Scientist: The target is human STARD7, the mitochondrial StAR-related lipid transfer protein 7: FQSSGVQHHPPEPKAQTEGNEDSEGKEQRWEMVMDKKHFKLWRRPITGTHLYQYRVFGTYTDVTPRQFFNVQLDTEYRKKWDALVIKLEVIERDVVSGSEVLHWVTHFPYPMYSRDYVYVRRYSVDQENNMMVLVSRAVEHPSVPESPEFVRVRSYESQMVIRPHKSFDENGFDYLLTYSDNPQTVFPRYCVSWMVSSGMPDFLEKLHMATLKAKN

The starting binder is an antibody Fv: VH: QVQLQESGPGLVKPSETLSLTCTVSGGSISRYYWTWIRQPPGKGLEWIGYIWYSGETHYNPSLKSRATISVDTSKNQFSLKLSSVTAADTAVYYCAREGYSTSWDYFDSWGQGTLVTVSS VL: AIQMTQSPSSLSASVGDRVTITCRASQDIYNELSWYQQKPGKAPKLLIYKASSLQSGVPSRFAGRGSGTDFTLTISSLQPEDFATYYCLQDNAYPWTFGQGTKVEIK

The two are predicted to dock like this:
């Protein structure tokens, strides 16, 4: 990820810096949709769809960046604290690159069918630039064919940059998360609203609580 | 049942600092947002700001330059200081607790309120 | 800041009446709205959160509806203890802002 997300203070919302709506439909401005206690949430339309890319800038002062980083990597722990997870398994690990392929199956709000994701993730600690990075994107994998039980999500990207206030092992950090998802099927308007009102905020809150519990 | 109680001087002179303390009983100050809200006599409610138990604060932009919220976990208390007060700061001041839940930000417990008069 | 506009500013009603109070946001706040009741000399009391969820201990005659920019609080059969001022609050974006209040008076 670019260093633009690594700062000592909250960055200006990108919604103020775009303005690419001239010719058509290419990129749209970031719109702030939530400004909550621990985070700000923006979204912008994904060109050619009715869906959005999301961006979160958040801050926690009661856990370390390393704890927050590690909790997200721990798939067994994720299944314990994230009740929406039906399945989360590492399918393959590339020792050379450190990349992992995962199969993630998750509940969606009634009456939607559960979705499944096959994605590659990579993560690193960049000591020189004082940040931790997690990136993911949807891929296909021959060991995980589509199943009639779930709706396969084929377009998924996630990027998080974590920047400590002090060090990786002291409390306090900012993070910038950029996320986009295209579930391939009709995605009802109430589900788009749900992502803003419940889906994203609830995930971030549970992740924070899970990080606090893992702190010992 | 958690209970909140405001305390502090009821009369403050213009240009001085208003200082209030909220004492929390029947529960711990941990893992909650602790909030100050005020209501000028006969008028509506205005959110002042909050403090997260770990020390993180957030303020109404209209008051940010003058307001300071702090927490003392050993006394199970949090406080408000509002500097450079004027008659416009005359109000009933409430302390409140916000939940830390999957539902966002609602005030589930309030103190009884304390009237602070700024007399010019 | 998101402005919250309540209507009416006041109303007169009798015990047993159905009362509806409206709250309108200046921009989309999804379901991030709560309703409070305040009696004279008392602190506000939470009635409804997340637009439509009834707080524990609140009578079922209170109901919240709406999403986006338009919200309502309905009291299906007004009781003597319901004469009070009602406020909505948005918590979608800082600063949190209240509506100006609706006073429900005895006719």
């Amino acid at each position: 990820f670019q260093s633009s997300g690594v700062q000592h203070h909250p960055p200006e919302p990108k919604a103020q810096t775009e303005g690419n709506e001239d010719s058509e439909g290419k990129e749209q401005r970031w719109e702030m949709v939530m400004d909550k206690k621990h985070f700000k949430l923006w979204r912008r339309p994904i060109t050619g769809t009715h869906l959005y890319q999301y961006r979160v800038f958040g801050t926690y002062t009661d856990v370390t960046p390393r704890q927050f980083f590690n909790v997200q990597l721990d798939t067994e722990y994720r299944k314990k604290w994230d009740a929406l997870v039906i399945k989360l398994e590492v399918i393959e690990r590339d020792v050379v690159s450190g990349s992992e392929v995962l199969h993630w199956v998750t509940h969606f709000p009634y009456p939607m069918y559960s979705r499944d994701y096959v994605y590659v993730r990579r993560y690193s600690v960049d000591q020189e630039n004082n940040m931790m990075v997690l990136v993911s994107r949807a891929v296909e994998h021959p060991s995980v064919p589509e199943s009639p039980e779930f709706v396969r999500v084929r377009s998924y990207e996630s990027q998080m940059v974590i920047r400590p206030h002090k060090s990786f092992d002291e409390n306090g950090f900012d993070y910038l998360l950029t996320y986009s998802d295209n579930p391939q099927t009709v995605f009802p308007r109430y589900c788009v609203s749900w992502m803003v009102s419940s889906g994203m905020p609830d995930f971030l809150e549970k992740l924070h609580m899970a990080t606090l519990k893992a702190k010992n | 049942q958690v209970q909140l109680q405001e305390s502090g001087p009821g009369l403050v002179k213009p240009s001085e600092t208003l200082s209030l303390t909220c004492t929390v009983s029947g529960g711990s100050i941990s893992r909650y947002y602790w909030t100050w809200i005020r209501q000028p006599p006969g008028k509506g409610l205005e959110w002042i700001g909050y403090i997260w138990y770990s020390g993180e604060t957030h303020y109404n932009p209209s008051l940010k330059s003058r307001a300071t919220i702090s927490v003392d976990t050993s006394k199970n208390q949090f406080s408000l200081k509002l500097s450079s007060v004027t008659a416009a700061d005359t109000a009933v001041y409430y302390c409140a607790r916000e939940g830390y839940s999957t539902s966002w930000d609602y005030f589930d417990s309030w103190g009884q309120g304390t009237l602070v008069t700024v007399s010019s | 800041a998101i402005q919250m506009t309540q209507s009416p500013s006041s109303l007169s009603a009798s015990v047993g009446d159905r009362v509806t109070i409206t709250c309108r946001a200046s921009q989309d706040i999804y379901n991030e709205l709560s309703w409070y009741q305040q009696k004279p000399g008392k602190a506000p009391k939470l009635l409804i959160y997340k637009a439509s969820s009834l707080q524990s201990g609140v009578p079922s005659r209170f109901a919240g509806r709406g999403s986006g920019t338009d919200f309502t609080l309905t009291i299906s059969s007004l009781q003597p203890e319901d004469f009070a001022t009602y406020y909505c609050l948005q918590d979608n974006a800082y600063p949190w802002t209240f509506g100006q209040g609706t006073k429900v008076e005895i006719k």

Numbering runs sequentially along each chain. Where do the two meet?

Colleague: The site centres on the target's Asp35, Lys36, Lys37 and His38, with acidic antibody residues pairing with both lysines. Heavy CDR2 reaches the target's Thr61–Asp62 loop, while heavy CDR3 and light CDR1 meet helical target residues from Ser193 onward. All structures and effects here are predicted, with no binding measurements behind them.

Scientist: What does heavy Y100N do in the first round?

Colleague: Predicted affinity falls sharply. Heavy Tyr100, in CDR3, lies against target Glu205 and Met209 and hydrogen-bonds to His208. Asparagine yields no reliable pose, so I can only infer that it is too small to replace the ring. The starting design remains the incumbent.

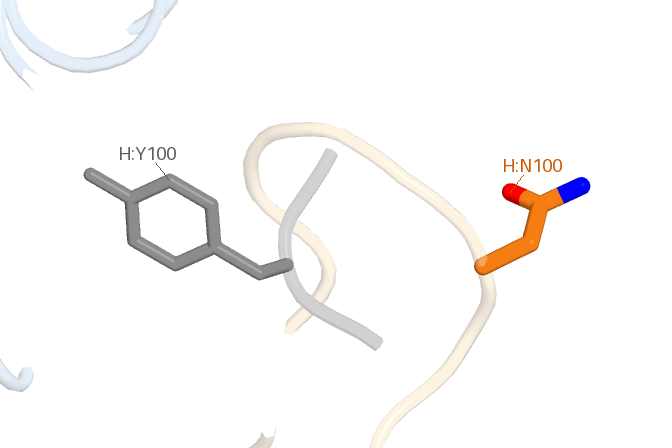
Heavy Y100N, with the old binder overlaid on the new pose, the old side chain gray and the new orange; target residues, blue in close-ups, are too distant to draw here. In every panel, a dashed line is a polar contact in that particular model; a bond that most other predictions lack is treated as absent in the text.

Scientist: And light A93S, in CDR3?

Colleague: The modelled interaction gets much stronger, making this the incumbent. Alanine rests against target Asp35, whereas serine only grazes Val33, Met34 and Asp35. A hydroxyl may suit this partly polar spot, but the contacts don't explain so large a gain.

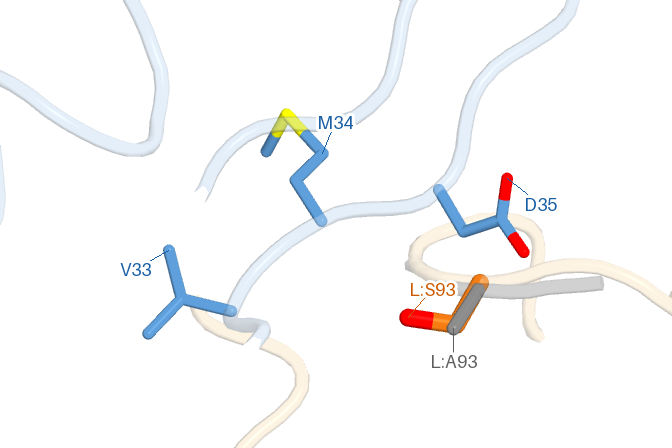
Light A93S beside target Val33, Met34 and Asp35.

Scientist: What about heavy H58R, in CDR2?

Colleague: Predicted affinity rises, and the mutation is kept. Histidine hardly reaches target Lys37, while the longer, positive arginine forms a salt bridge with Asp35. That plausibly outweighs its proximity to the target's positive Lys40 and the loss of heavy Tyr50's hydrogen bond to the Lys37 backbone.

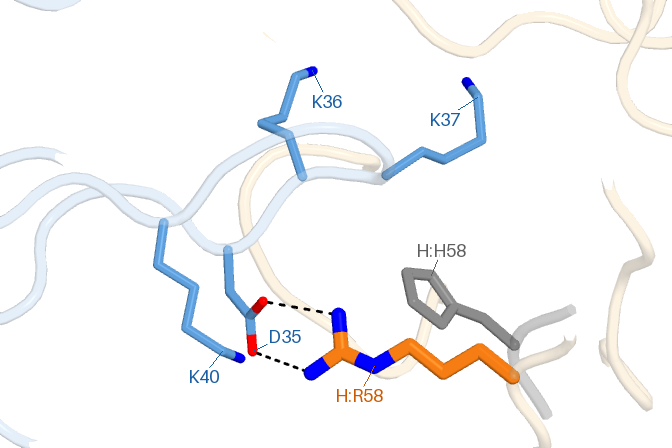
Heavy H58R with target Asp35, Lys36, Lys37 and Lys40.

Scientist: How does heavy S103R fare in CDR3?

Colleague: Predicted affinity is about level, so serine stays. Its hydrogen bond to target Glu205 gives way to salt bridges with both Asp202 and Glu205. However, arginine also approaches target Lys206, and repulsion, together with the cost of stripping water from charges, may cancel the benefit.

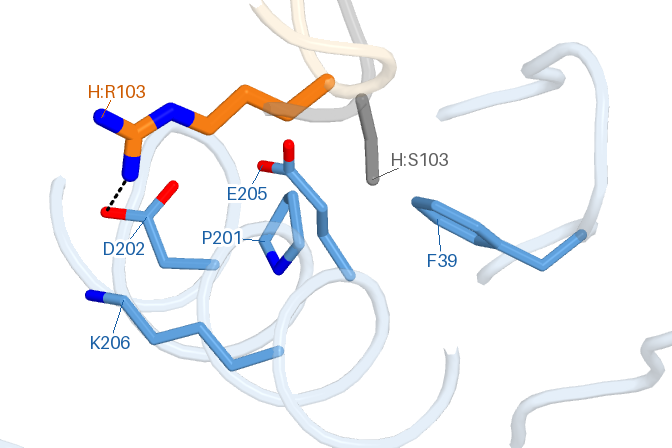
Heavy S103R with target Asp202, Glu205 and Lys206.

Scientist: What happens with light E32D, in CDR1?

Colleague: The modelled interaction holds steady, and the incumbent stands. Glutamate touches target Met34 and forms a salt bridge with Lys36. The shorter aspartate keeps only the bridge, suggesting that this Met34 contact matters little.

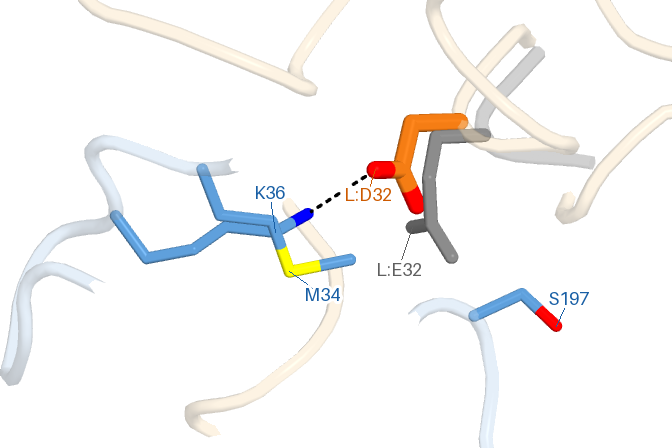
Light E32D with target Met34, Lys36 and Ser197.

Scientist: And light Y30E, in the same loop?

Colleague: Predicted affinity falls, so tyrosine is retained. It covers target Val33 and Val196 and hydrogen-bonds to Arg43. Glutamate keeps just the Val196 contact and makes no salt bridge with Arg43. These valines probably suit an aromatic ring better than a charge.

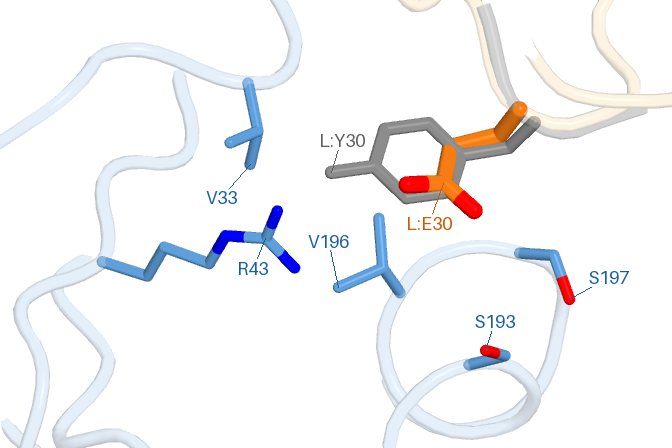
Light Y30E with target Val33, Arg43 and Val196.

Scientist: What does the round with light E32S show?

Colleague: The modelled interaction gets stronger, and serine joins the incumbent. A hydrogen bond to target Lys36 replaces glutamate's salt bridge and Met34 contact. The pose also shifts: heavy Ser101 gains a backbone hydrogen bond to target Lys37, and heavy Thr102 meets target Tyr60 and His208. Meanwhile, heavy CDR2 loses contacts with target His38, Thr61 and Asp62. The gain may come from this resettling more than from serine's own bond.

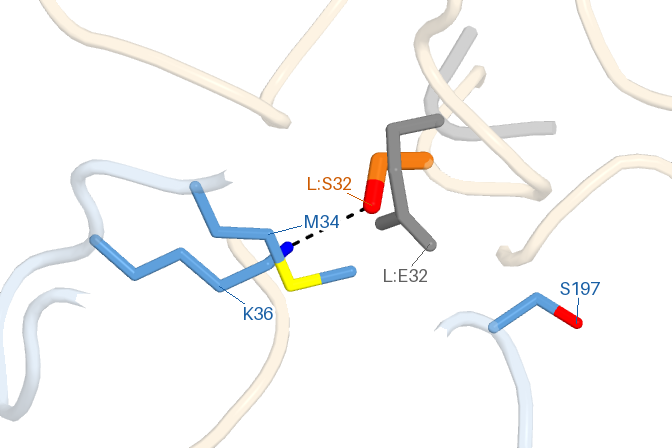
Light E32S with target Met34, Lys36 and Ser197.

Scientist: What if histidine returns, with heavy R58H?

Colleague: Predicted affinity hardly moves, and arginine stays. Histidine makes no stable target contact, so both the Asp35 bridge and the like charge near Lys40 disappear. In the shifted pose these may roughly balance, which suggests that arginine's earlier advantage depends on context.

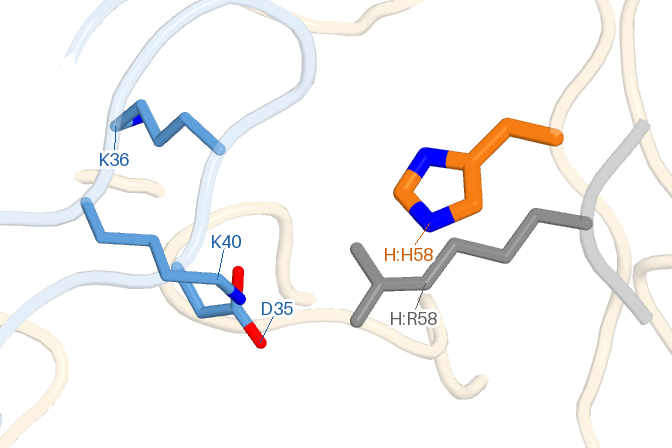
Heavy R58H with target Asp35, Lys36 and Lys40.

Scientist: How about heavy W52Q, in CDR2?

Colleague: There is no clear change in predicted affinity, so the incumbent stands. Tryptophan by now only brushes target Thr61, and glutamine does the same. The large ring seems to contribute little in this pose.

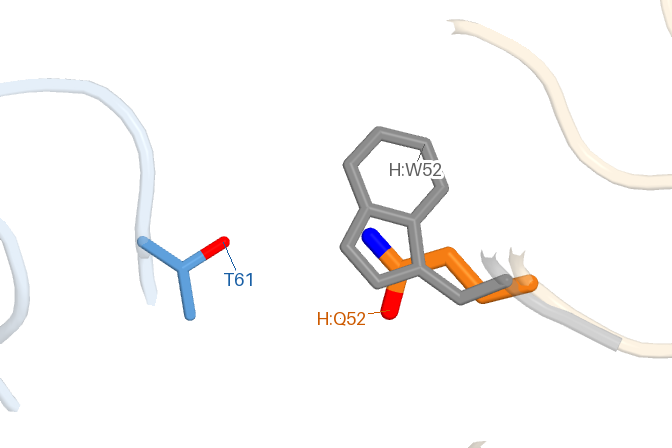
Heavy W52Q beside target Thr61.

Scientist: And heavy W52S?

Colleague: The modelled interaction is about as strong as the incumbent's, and the mutation is set aside. Serine loses even the faint touch on target Thr61, while heavy CDR3 trades some contacts for others. Apparently, removing bulk here neither helps nor hurts.

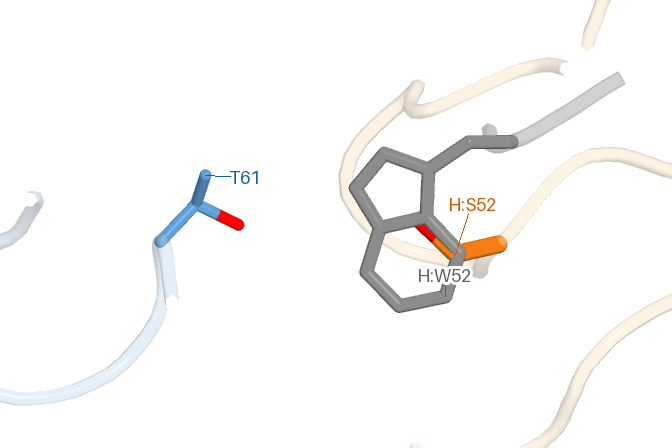
Heavy W52S beside target Thr61.

Scientist: And heavy W52Y?

Colleague: Predicted affinity rises, giving a new incumbent. Where tryptophan skims target Thr61, tyrosine sits against Asp62 and hydrogen-bonds to it. Heavy Ser54 also regains its bond to target Thr61, and heavy Ser101 switches from target Lys37 and Glu205 to His208. The ring probably holds its hydroxyl at a reach that serine lacks, and more rigidly than glutamine holds its amide.

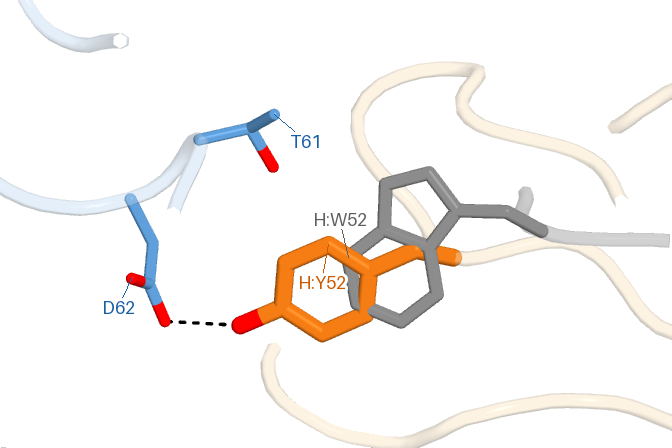
Heavy W52Y with target Thr61 and Asp62.

Scientist: What does heavy S103N do?

Colleague: The modelled interaction gets weaker, so serine remains. It now nestles against target Phe39 and Pro201, bonds to the Pro201 backbone, and uses its own backbone to bond to Lys36 and Glu205. Asparagine keeps much of this but loses the Glu205 bond and the close fit against Pro201. Its neighbours, heavy Thr102 and Trp104, lose hydrogen bonds too, suggesting that the substitution disturbs a snug loop.

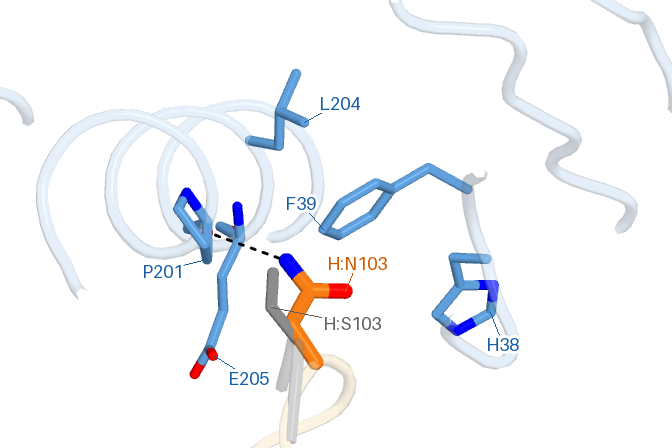
Heavy S103N with target Phe39, Pro201 and Glu205.

Scientist: How does heavy Y52K compare with the incumbent?

Colleague: Predicted affinity falls, and tyrosine stays. Lysine might be expected to pair with target Asp62, but it hydrogen-bonds to Thr61 instead. Heavy Tyr33, Ser54 and Arg58 also lose hydrogen bonds. A flexible positive side chain seems a poor substitute for the well-placed ring and hydroxyl.

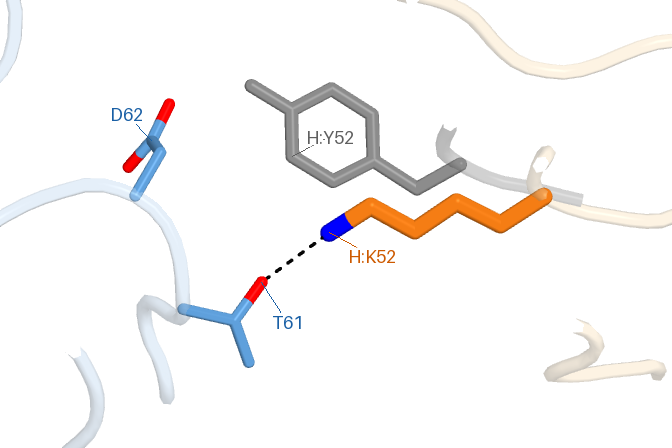
Heavy Y52K with target Thr61 and Asp62.

Scientist: And light N31T, in CDR1?

Colleague: The modelled interaction is essentially unchanged, so asparagine is retained. It leans on target Ser197, whereas threonine hydrogen-bonds to that residue's backbone. Light Tyr94 also stops resting against target Asp35, so this may be an even trade.

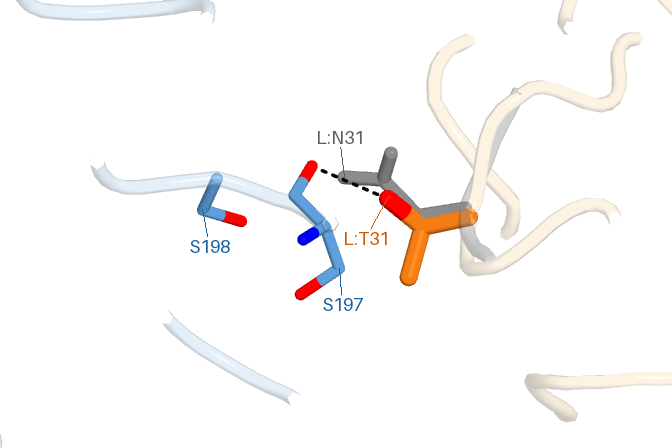
Light N31T with target Ser197 and Ser198.

Scientist: Which design is best overall?

Colleague: The one carrying light A93S and E32S with heavy H58R and W52Y. Its predicted affinity is far above the starting design's, and its interface is modelled with confidence. Its sequence is: VH: QVQLQESGPGLVKPSETLSLTCTVSGGSISRYYWTWIRQPPGKGLEWIGYIYYSGETRYNPSLKSRATISVDTSKNQFSLKLSSVTAADTAVYYCAREGYSTSWDYFDSWGQGTLVTVSS VL: AIQMTQSPSSLSASVGDRVTITCRASQDIYNSLSWYQQKPGKAPKLLIYKASSLQSGVPSRFAGRGSGTDFTLTISSLQPEDFATYYCLQDNSYPWTFGQGTKVEIK

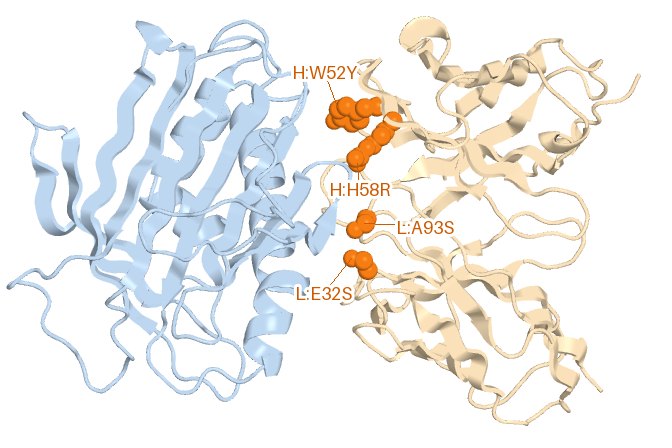
The whole final complex, with the target pale blue, the binder pale orange and side chains that differ from the start as orange spheres.

Scientist: So what does this target want from a binder?

Colleague: The predictions favor a design that surrounds the target's Asp35–His38 stretch. Light Asp91 pairs with target Lys36, and heavy Glu98 and Asp105 with target Lys37, flanked by the rings of heavy Tyr33 and Tyr50 and light Tyr94 and Trp96. That core is inferred from contacts alone, since no mutation probes it.

Around it, they favor tyrosine at light 30 for the target's valines, at heavy 52 for target Asp62, and at heavy 100 for the helical surface, where it ends up against target Leu212. Small, polar serine suits light 32, light 93 and heavy 103. Arginine at heavy 58 reaches target Asp35, though histidine does about as well after the pose shifts.

They argue against asparagine at heavy 100 or 103, glutamate at light 30 and lysine at heavy 52. Nor do they reliably reward extra salt bridges: on this surface of mixed charges, fit appears to matter at least as much as charge.